Designing a minibinder for a cyanobacterial acyl carrier protein

The binder covers a helical stretch of acyl carrier protein from Cyanophyceae, along with the loop and short helix that follow it. This surface mixes small and nonpolar residues with acidic side chains.

Target sequence: MPIIDSVSNTSVSSTDNGHIAPPQEPITAATIQAWLVSYLAEMLEIEPDEVDITLDFNDYGLDSSAAVGITGDLEEWLKQELAPTLLYDYPSVESLAQHLANELKGEA

Starting binder, 73 residues: SDRDREILEEFLRALRKAVKLIKKNGKDDEEAREILESTLEGAEEFKDNYPGASAKIGDIVDSIIDIAKKFLN

The two are predicted to dock like this:
Amino acid sequence: MPIIDSVSNTSVSSTDNGHIAPPQEPITAATIQAWLVSYLAEMLEIEPDEVDITLDFNDYGLDSSAAVGITGDLEEWLKQELAPTLLYDYPSVESLAQHLANELKGEA
Amino acid sequence: SDRDREILEEFLRALRKAVKLIKKNGKDDEEAREILESTLEGAEEFKDNYPGASAKIGDIVDSIIDIAKKFLN
């Protein structure tokens, strides 16, 4: 009966199904994008909805040193080694988040 | 060349480590400053020895130099 599954969205789905494996945090393009948006909003001291996800990082007025910091923190959050040249290849929130989601998708 | 990109990636990894040390220990962290100085020297030598590399390689090495100088000053 699928009704129980819809109730399981109360964030205790692992106990709801009776399976003991703890739920893994889902990392998707949307999750990565949200992380990047929040990070930029804090750094720039603006609201998250003021972050334009299509704008290149250079166009925010961020210098190259901020880019190194962002990829370093992102690497730690994802618990994956990231190529240090990613921002030169994927210079916007949208493009970077989609690329990383595609890389992680192969493990699912 | 593929070797050029790999060299610049090593410089960027070094800068990433230095930035993490500075965030943790402050701008005067000894290990961070040594990394920045070594990276700056290597990146400037790379630039002097490879004038006219691709525009992308040039942008990356200029970024490395700018980052290292900014944190050393």

At the start, binder helix 1 lies across target V68, G72, P84 and T85, while helix 3 meets target S64, S65 and Y88. Residues belong to the binder unless marked as the target's. Each step makes swaps in the baseline, the best design so far. Nothing here rests on measurement; every structure and outcome is predicted.

1. Per the model, V19Y with I67T probably enhances recognition of the target greatly. V19 only grazes target V68, whereas the longer Y19 rests on target V68, G69 and D73 and hydrogen-bonds to that aspartate. I67 simply leans on target S64 and S65; T67 brings a hydroxyl and hydrogen-bonds to them. Both swaps plausibly give polar groups a partner, though their contributions cannot be separated. Both enter the baseline.

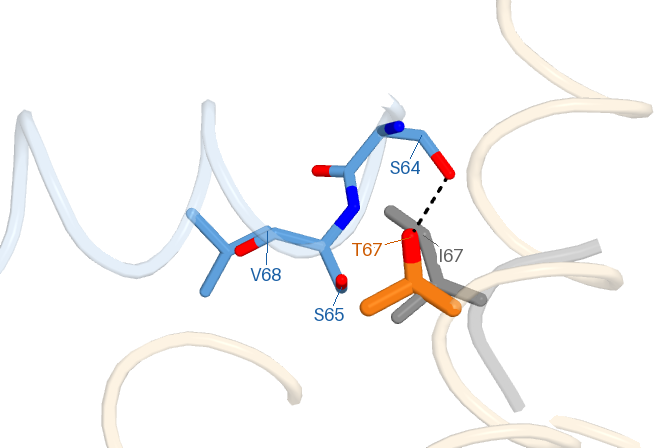
I67T beside target S64, S65 and V68, with the old side chain gray, the new one orange and target residues blue. These views use one predicted model apiece and draw its polar contacts as dashes; only those that persist from model to model count as bonds in the text.

2. The short version for K23E with I60V: binding is predicted to be worse. K23 forms a salt bridge with target D73, and glutamate loses it while bringing negative charge toward an acidic patch. The smaller V60 still touches target Y88, so the charge reversal is the likelier cause. The baseline stays.

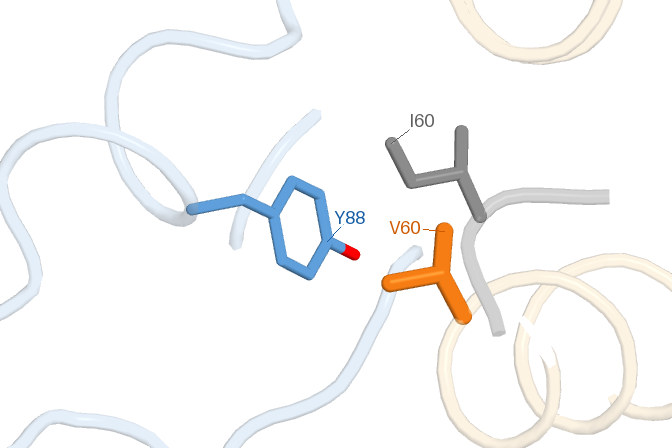
I60V beside target Y88.

3. With R13E, I60W, S63N and D66L in place, the modelled binder appears to underperform the baseline. E13 keeps contact with target P84, and W60 spreads beyond target Y88 to target A67 and L87. N63 trades a backbone hydrogen bond with target S64 for contact with target D63, while L66 has no lasting partner. The tryptophan's wider reach evidently does not rescue the set, which is dropped.

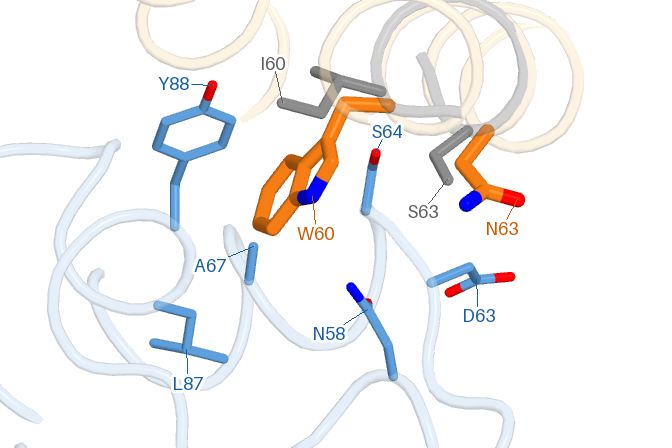
I60W and S63N near target D63, S64, A67, L87 and Y88, with the old binder laid onto the new pose.

4. The K20R, K23I, K56R and D66N variant shows much poorer predicted binding. The salt bridges from K20 to target E75 and from K23 to target D73 disappear. R20 and R56 hydrogen-bond to the backbone of target G72 and Y88 respectively, and N66 sits free. Losing the charge pairs probably outweighs these new bonds, and nothing is kept.

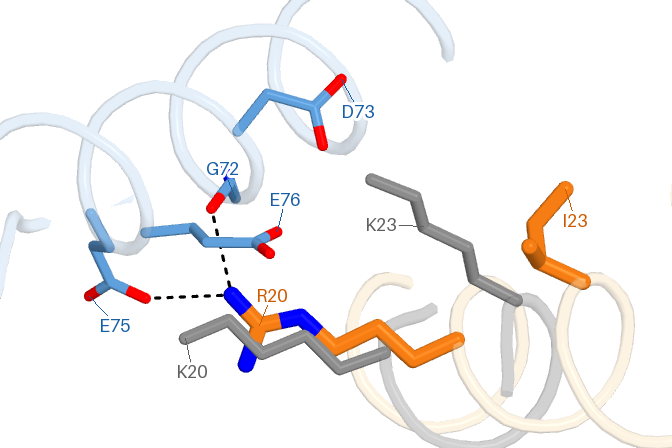
K20R and K23I beside target G72, D73, E75 and E76.

5. The computed verdict on L12G with K23M is sharply reduced binding. L12 nestles against target P84, T85 and Y88, a space that glycine, lacking a side chain, cannot fill. Glycine also tends to loosen helices, and uncharged M23 gives up the bridge to target D73. Either swap could account for the decline, and both are discarded.

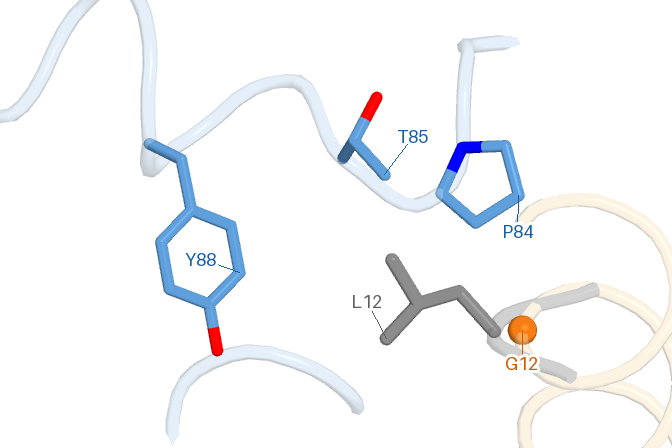
L12G beside target P84, T85 and Y88.

6. Per the model, D59K probably leaves recognition of the target intact. Neither side chain at this helix 3 position holds a target contact, which suggests that positive charge does little without a partner. The baseline keeps D59.

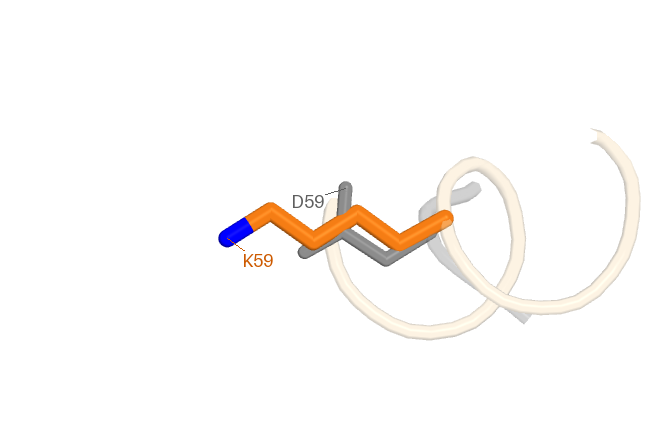
D59K, with no target residue close enough to draw.

7. The short version for R16L, S63T, T67L and K70R: much worse predicted binding. L16 exchanges arginine's hydrogen bonds and its bridge to target E75 for nonpolar contact with target V68, T71 and P84. On helix 3, T63 and L67 still touch the target but lose the hydrogen bonds around target S64 and S65, and R70 loses the bridge to target D63. The combined polar losses probably matter, but no single swap can be blamed. The baseline holds.

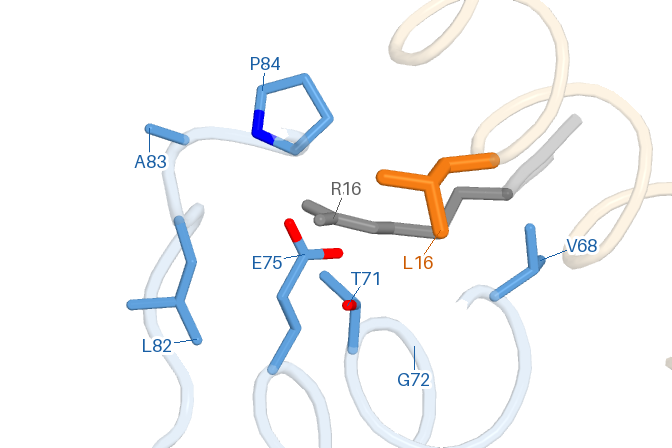
R16L among target V68, T71, E75 and P84.

8. With R16I in place, the binder is predicted to outbind the baseline. I16 gives up arginine's polar network and settles against target T71 and P84. Meanwhile R13 takes over the bridge to target E75 and the hydrogen bond to the backbone of target L82. The gain may come from adding nonpolar contact while a neighbour covers the polar partners, which also cautions against blaming L16 for step 7. R16I is carried forward.

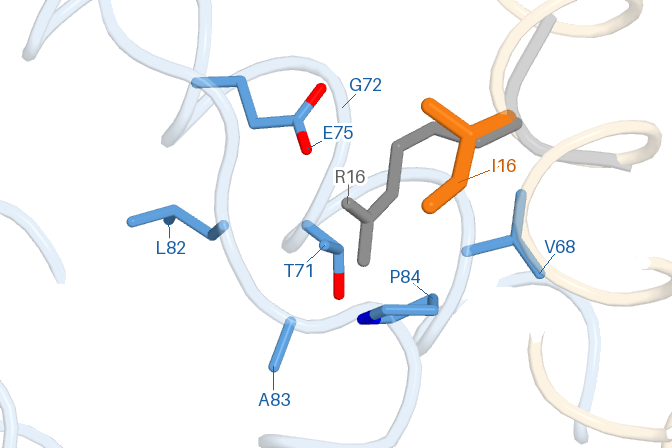
R16I among target T71, E75, L82 and P84.

9. The A55P variant shows essentially unchanged binding in the model. Position 55 on helix 3 has no lasting target contact before or after. Proline often disrupts helices, but no cost is evident here. The baseline retains alanine.

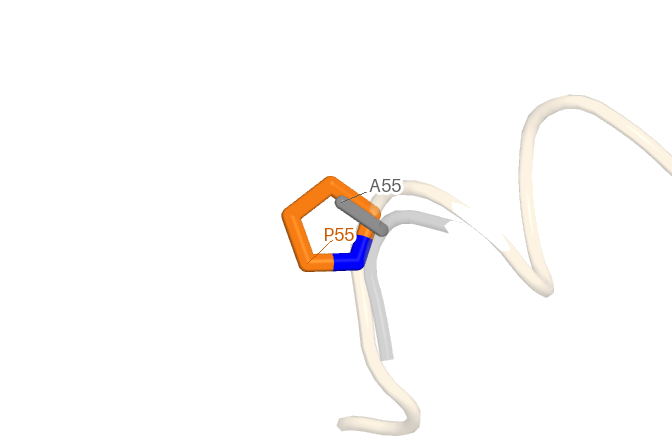
A55P, with no target residue near enough to show.

10. The predicted verdict on E34R is about the same binding. This helix 2 position stays off the interface with either charge. A hydrogen bond from D66 to target S64 disappears without an apparent penalty. The swap is not kept.

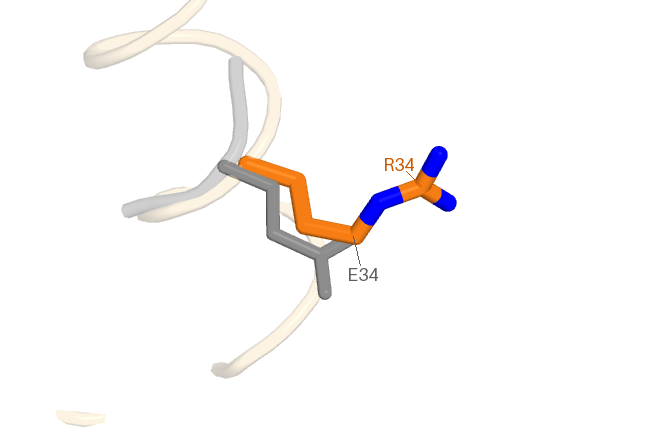
E34R, with no target residue within drawing range.

11. Per the model, Y19A with K23M probably impairs recognition of the target severely. Alanine cannot reach across target G69 and G72 or hydrogen-bond to target D73 as tyrosine does. M23 also forfeits salt bridges to target D73 and E76. Stripping that aspartate of its polar partners is a plausible cause, and the baseline stands.

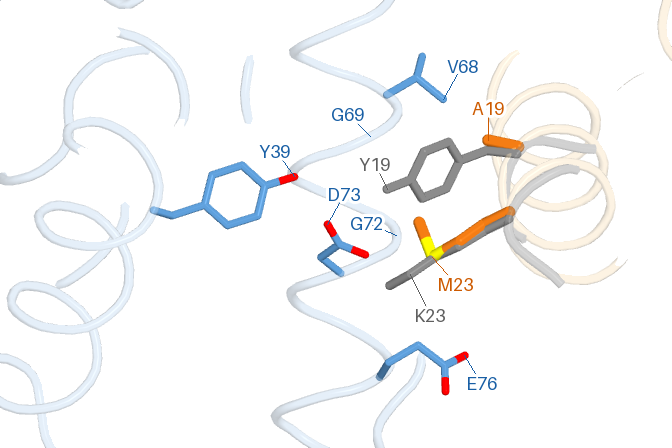
Y19A and K23M near target G69, G72, D73 and E76.

12. The short version for Y19L, K56L, S63D and T67I: binding is expected to be far worse. L19 reaches only target V68, and I67 lacks threonine's hydrogen bonds to target S64 and S65. L56 trades a bridge to target D89 for contact with target Y88, to which binder D63 now hydrogen-bonds. The swaps at 19 and 67 roughly undo the chemistry of step 1, which may explain the decline. All are dropped.

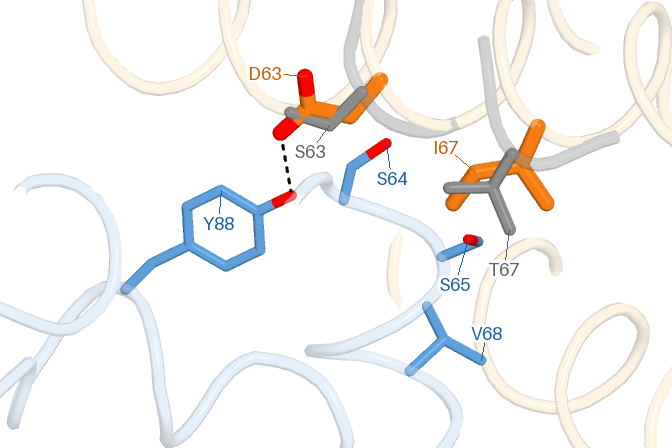
T67I and S63D beside target S64, S65, V68 and Y88.

13. With R5M, I7T, E10R and S63D in place, the modelled binder appears to outbind the baseline. Binder D63 keeps the backbone hydrogen bond to target S64, sits against that serine and hydrogen-bonds to target Y88. M5 loses arginine's polar links to target T85 and D89, while positions 7 and 10 remain off the interface. The aspartate offers the clearest new contacts, but it is never tested alone and also appears in step 12, so its credit is uncertain. All four swaps join the baseline.

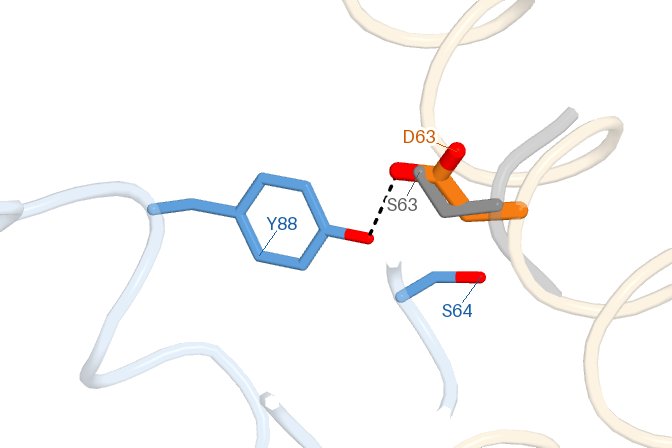
S63D beside target S64 and Y88.

14. The L12M, K20T, I60Y and F71L variant shows poorer predicted binding. M12 adds contact with target Y88, and Y60 stays against that ring. However, the short T20 loses the bridges to target E75 and E76, and L71 no longer covers target S65 and V68. These losses probably dominate, and the baseline is unchanged.

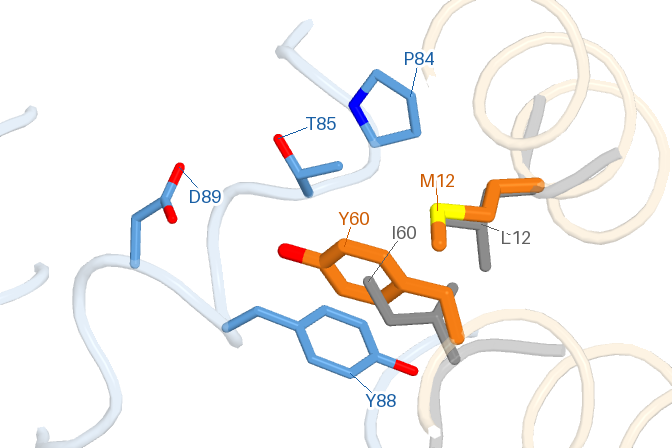
L12M and I60Y near target P84, T85, Y88 and D89.

15. The computed verdict on R13K is roughly unchanged binding. Arginine pairs with target E75 and bonds to the backbone of target L82; lysine instead pairs with target E81 and leans on target P84. One acidic partner seems to substitute for another. R13 stays.

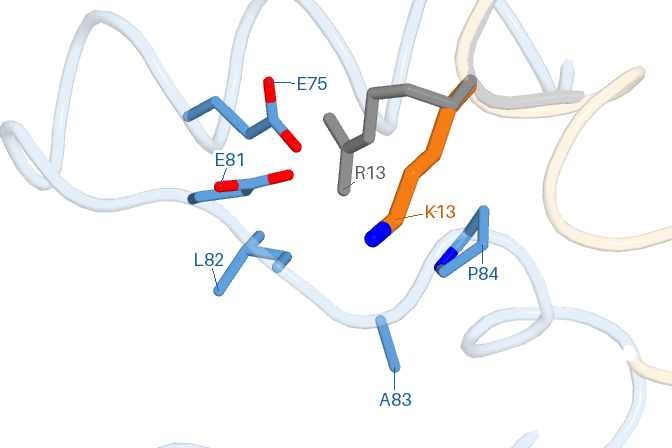
R13K among target E75, E81, L82 and P84.

16. Per the model, K27R with L36A probably leaves recognition of the target much as it is. Neither loop position 27 nor helix 2 position 36 engages the target before or after. F71 slips off target S65 at no evident cost. Neither swap is retained.

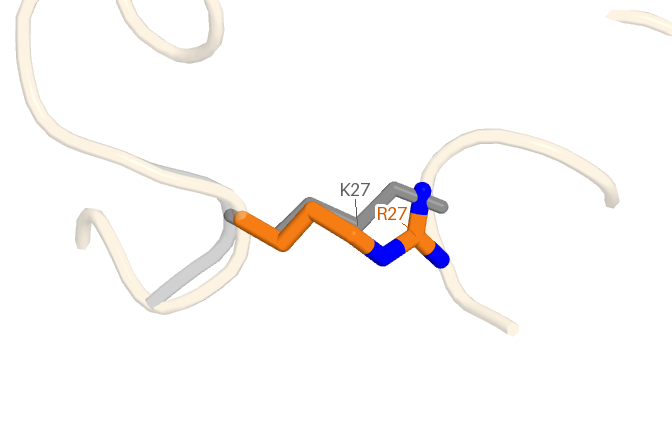
K27R, with no target residue close enough to appear.

17. The short version for L15F, K20R, D63M and K70R: binding is predicted to be much weaker. F15 still meets target V68, and R70 keeps the bridge to target D63. R20, however, bonds to the backbone of target G72 and abandons the acids, as in step 4. M63 loses the hydrogen bonds to target S64 and Y88, and Y19 loses its hold on target D73. These polar losses are the likeliest explanation, and the set is rejected.

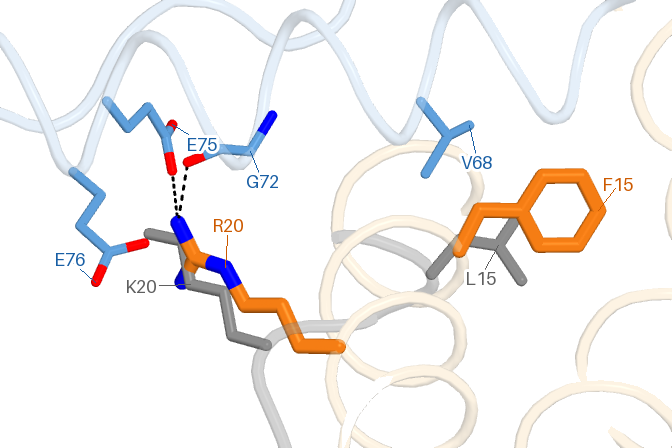
K20R and L15F beside target V68, G72, E75 and E76.

The best design is the baseline from step 13, carrying R5M, I7T, E10R, R16I, V19Y, S63D and I67T. It is predicted to bind far better than the start, and its interface is modelled with confidence.

Final sequence: SDRDMETLERFLRALIKAYKLIKKNGKDDEEAREILESTLEGAEEFKDNYPGASAKIGDIVDDIIDTAKKFLN

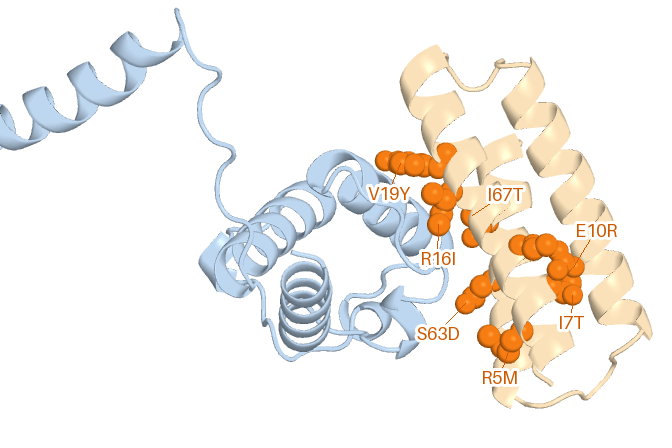
The final complex, with the target pale blue, the binder pale orange and side chains that differ from the start as orange spheres.

On helix 1, the predictions favor nonpolar side chains at 12, 15 and 16, where two leucines and an isoleucine cover target V68, T71, P84 and T85. Beside them, they favor a tyrosine at 19 that lies over the target's glycines and bonds to target D73. Lysines at 20 and 23 pair with target D73, E75 and E76, and either arginine or lysine serves at 13.

On helix 3, they favor small hydrogen-bonding residues, threonine at 67 and, less certainly, aspartate at 63, facing target S64, S65 and Y88. I60 and F71 supply packing on either side, and K70 pairs with target D63.

The predictions argue against replacing the lysines at 20 and 23, putting glycine at 12, or using purely nonpolar residues at 19 and 67, although all of that evidence comes from combined swaps. Adding positive charge away from the interface brings no predicted gain by itself; this target seems to reward it where it meets an acidic partner.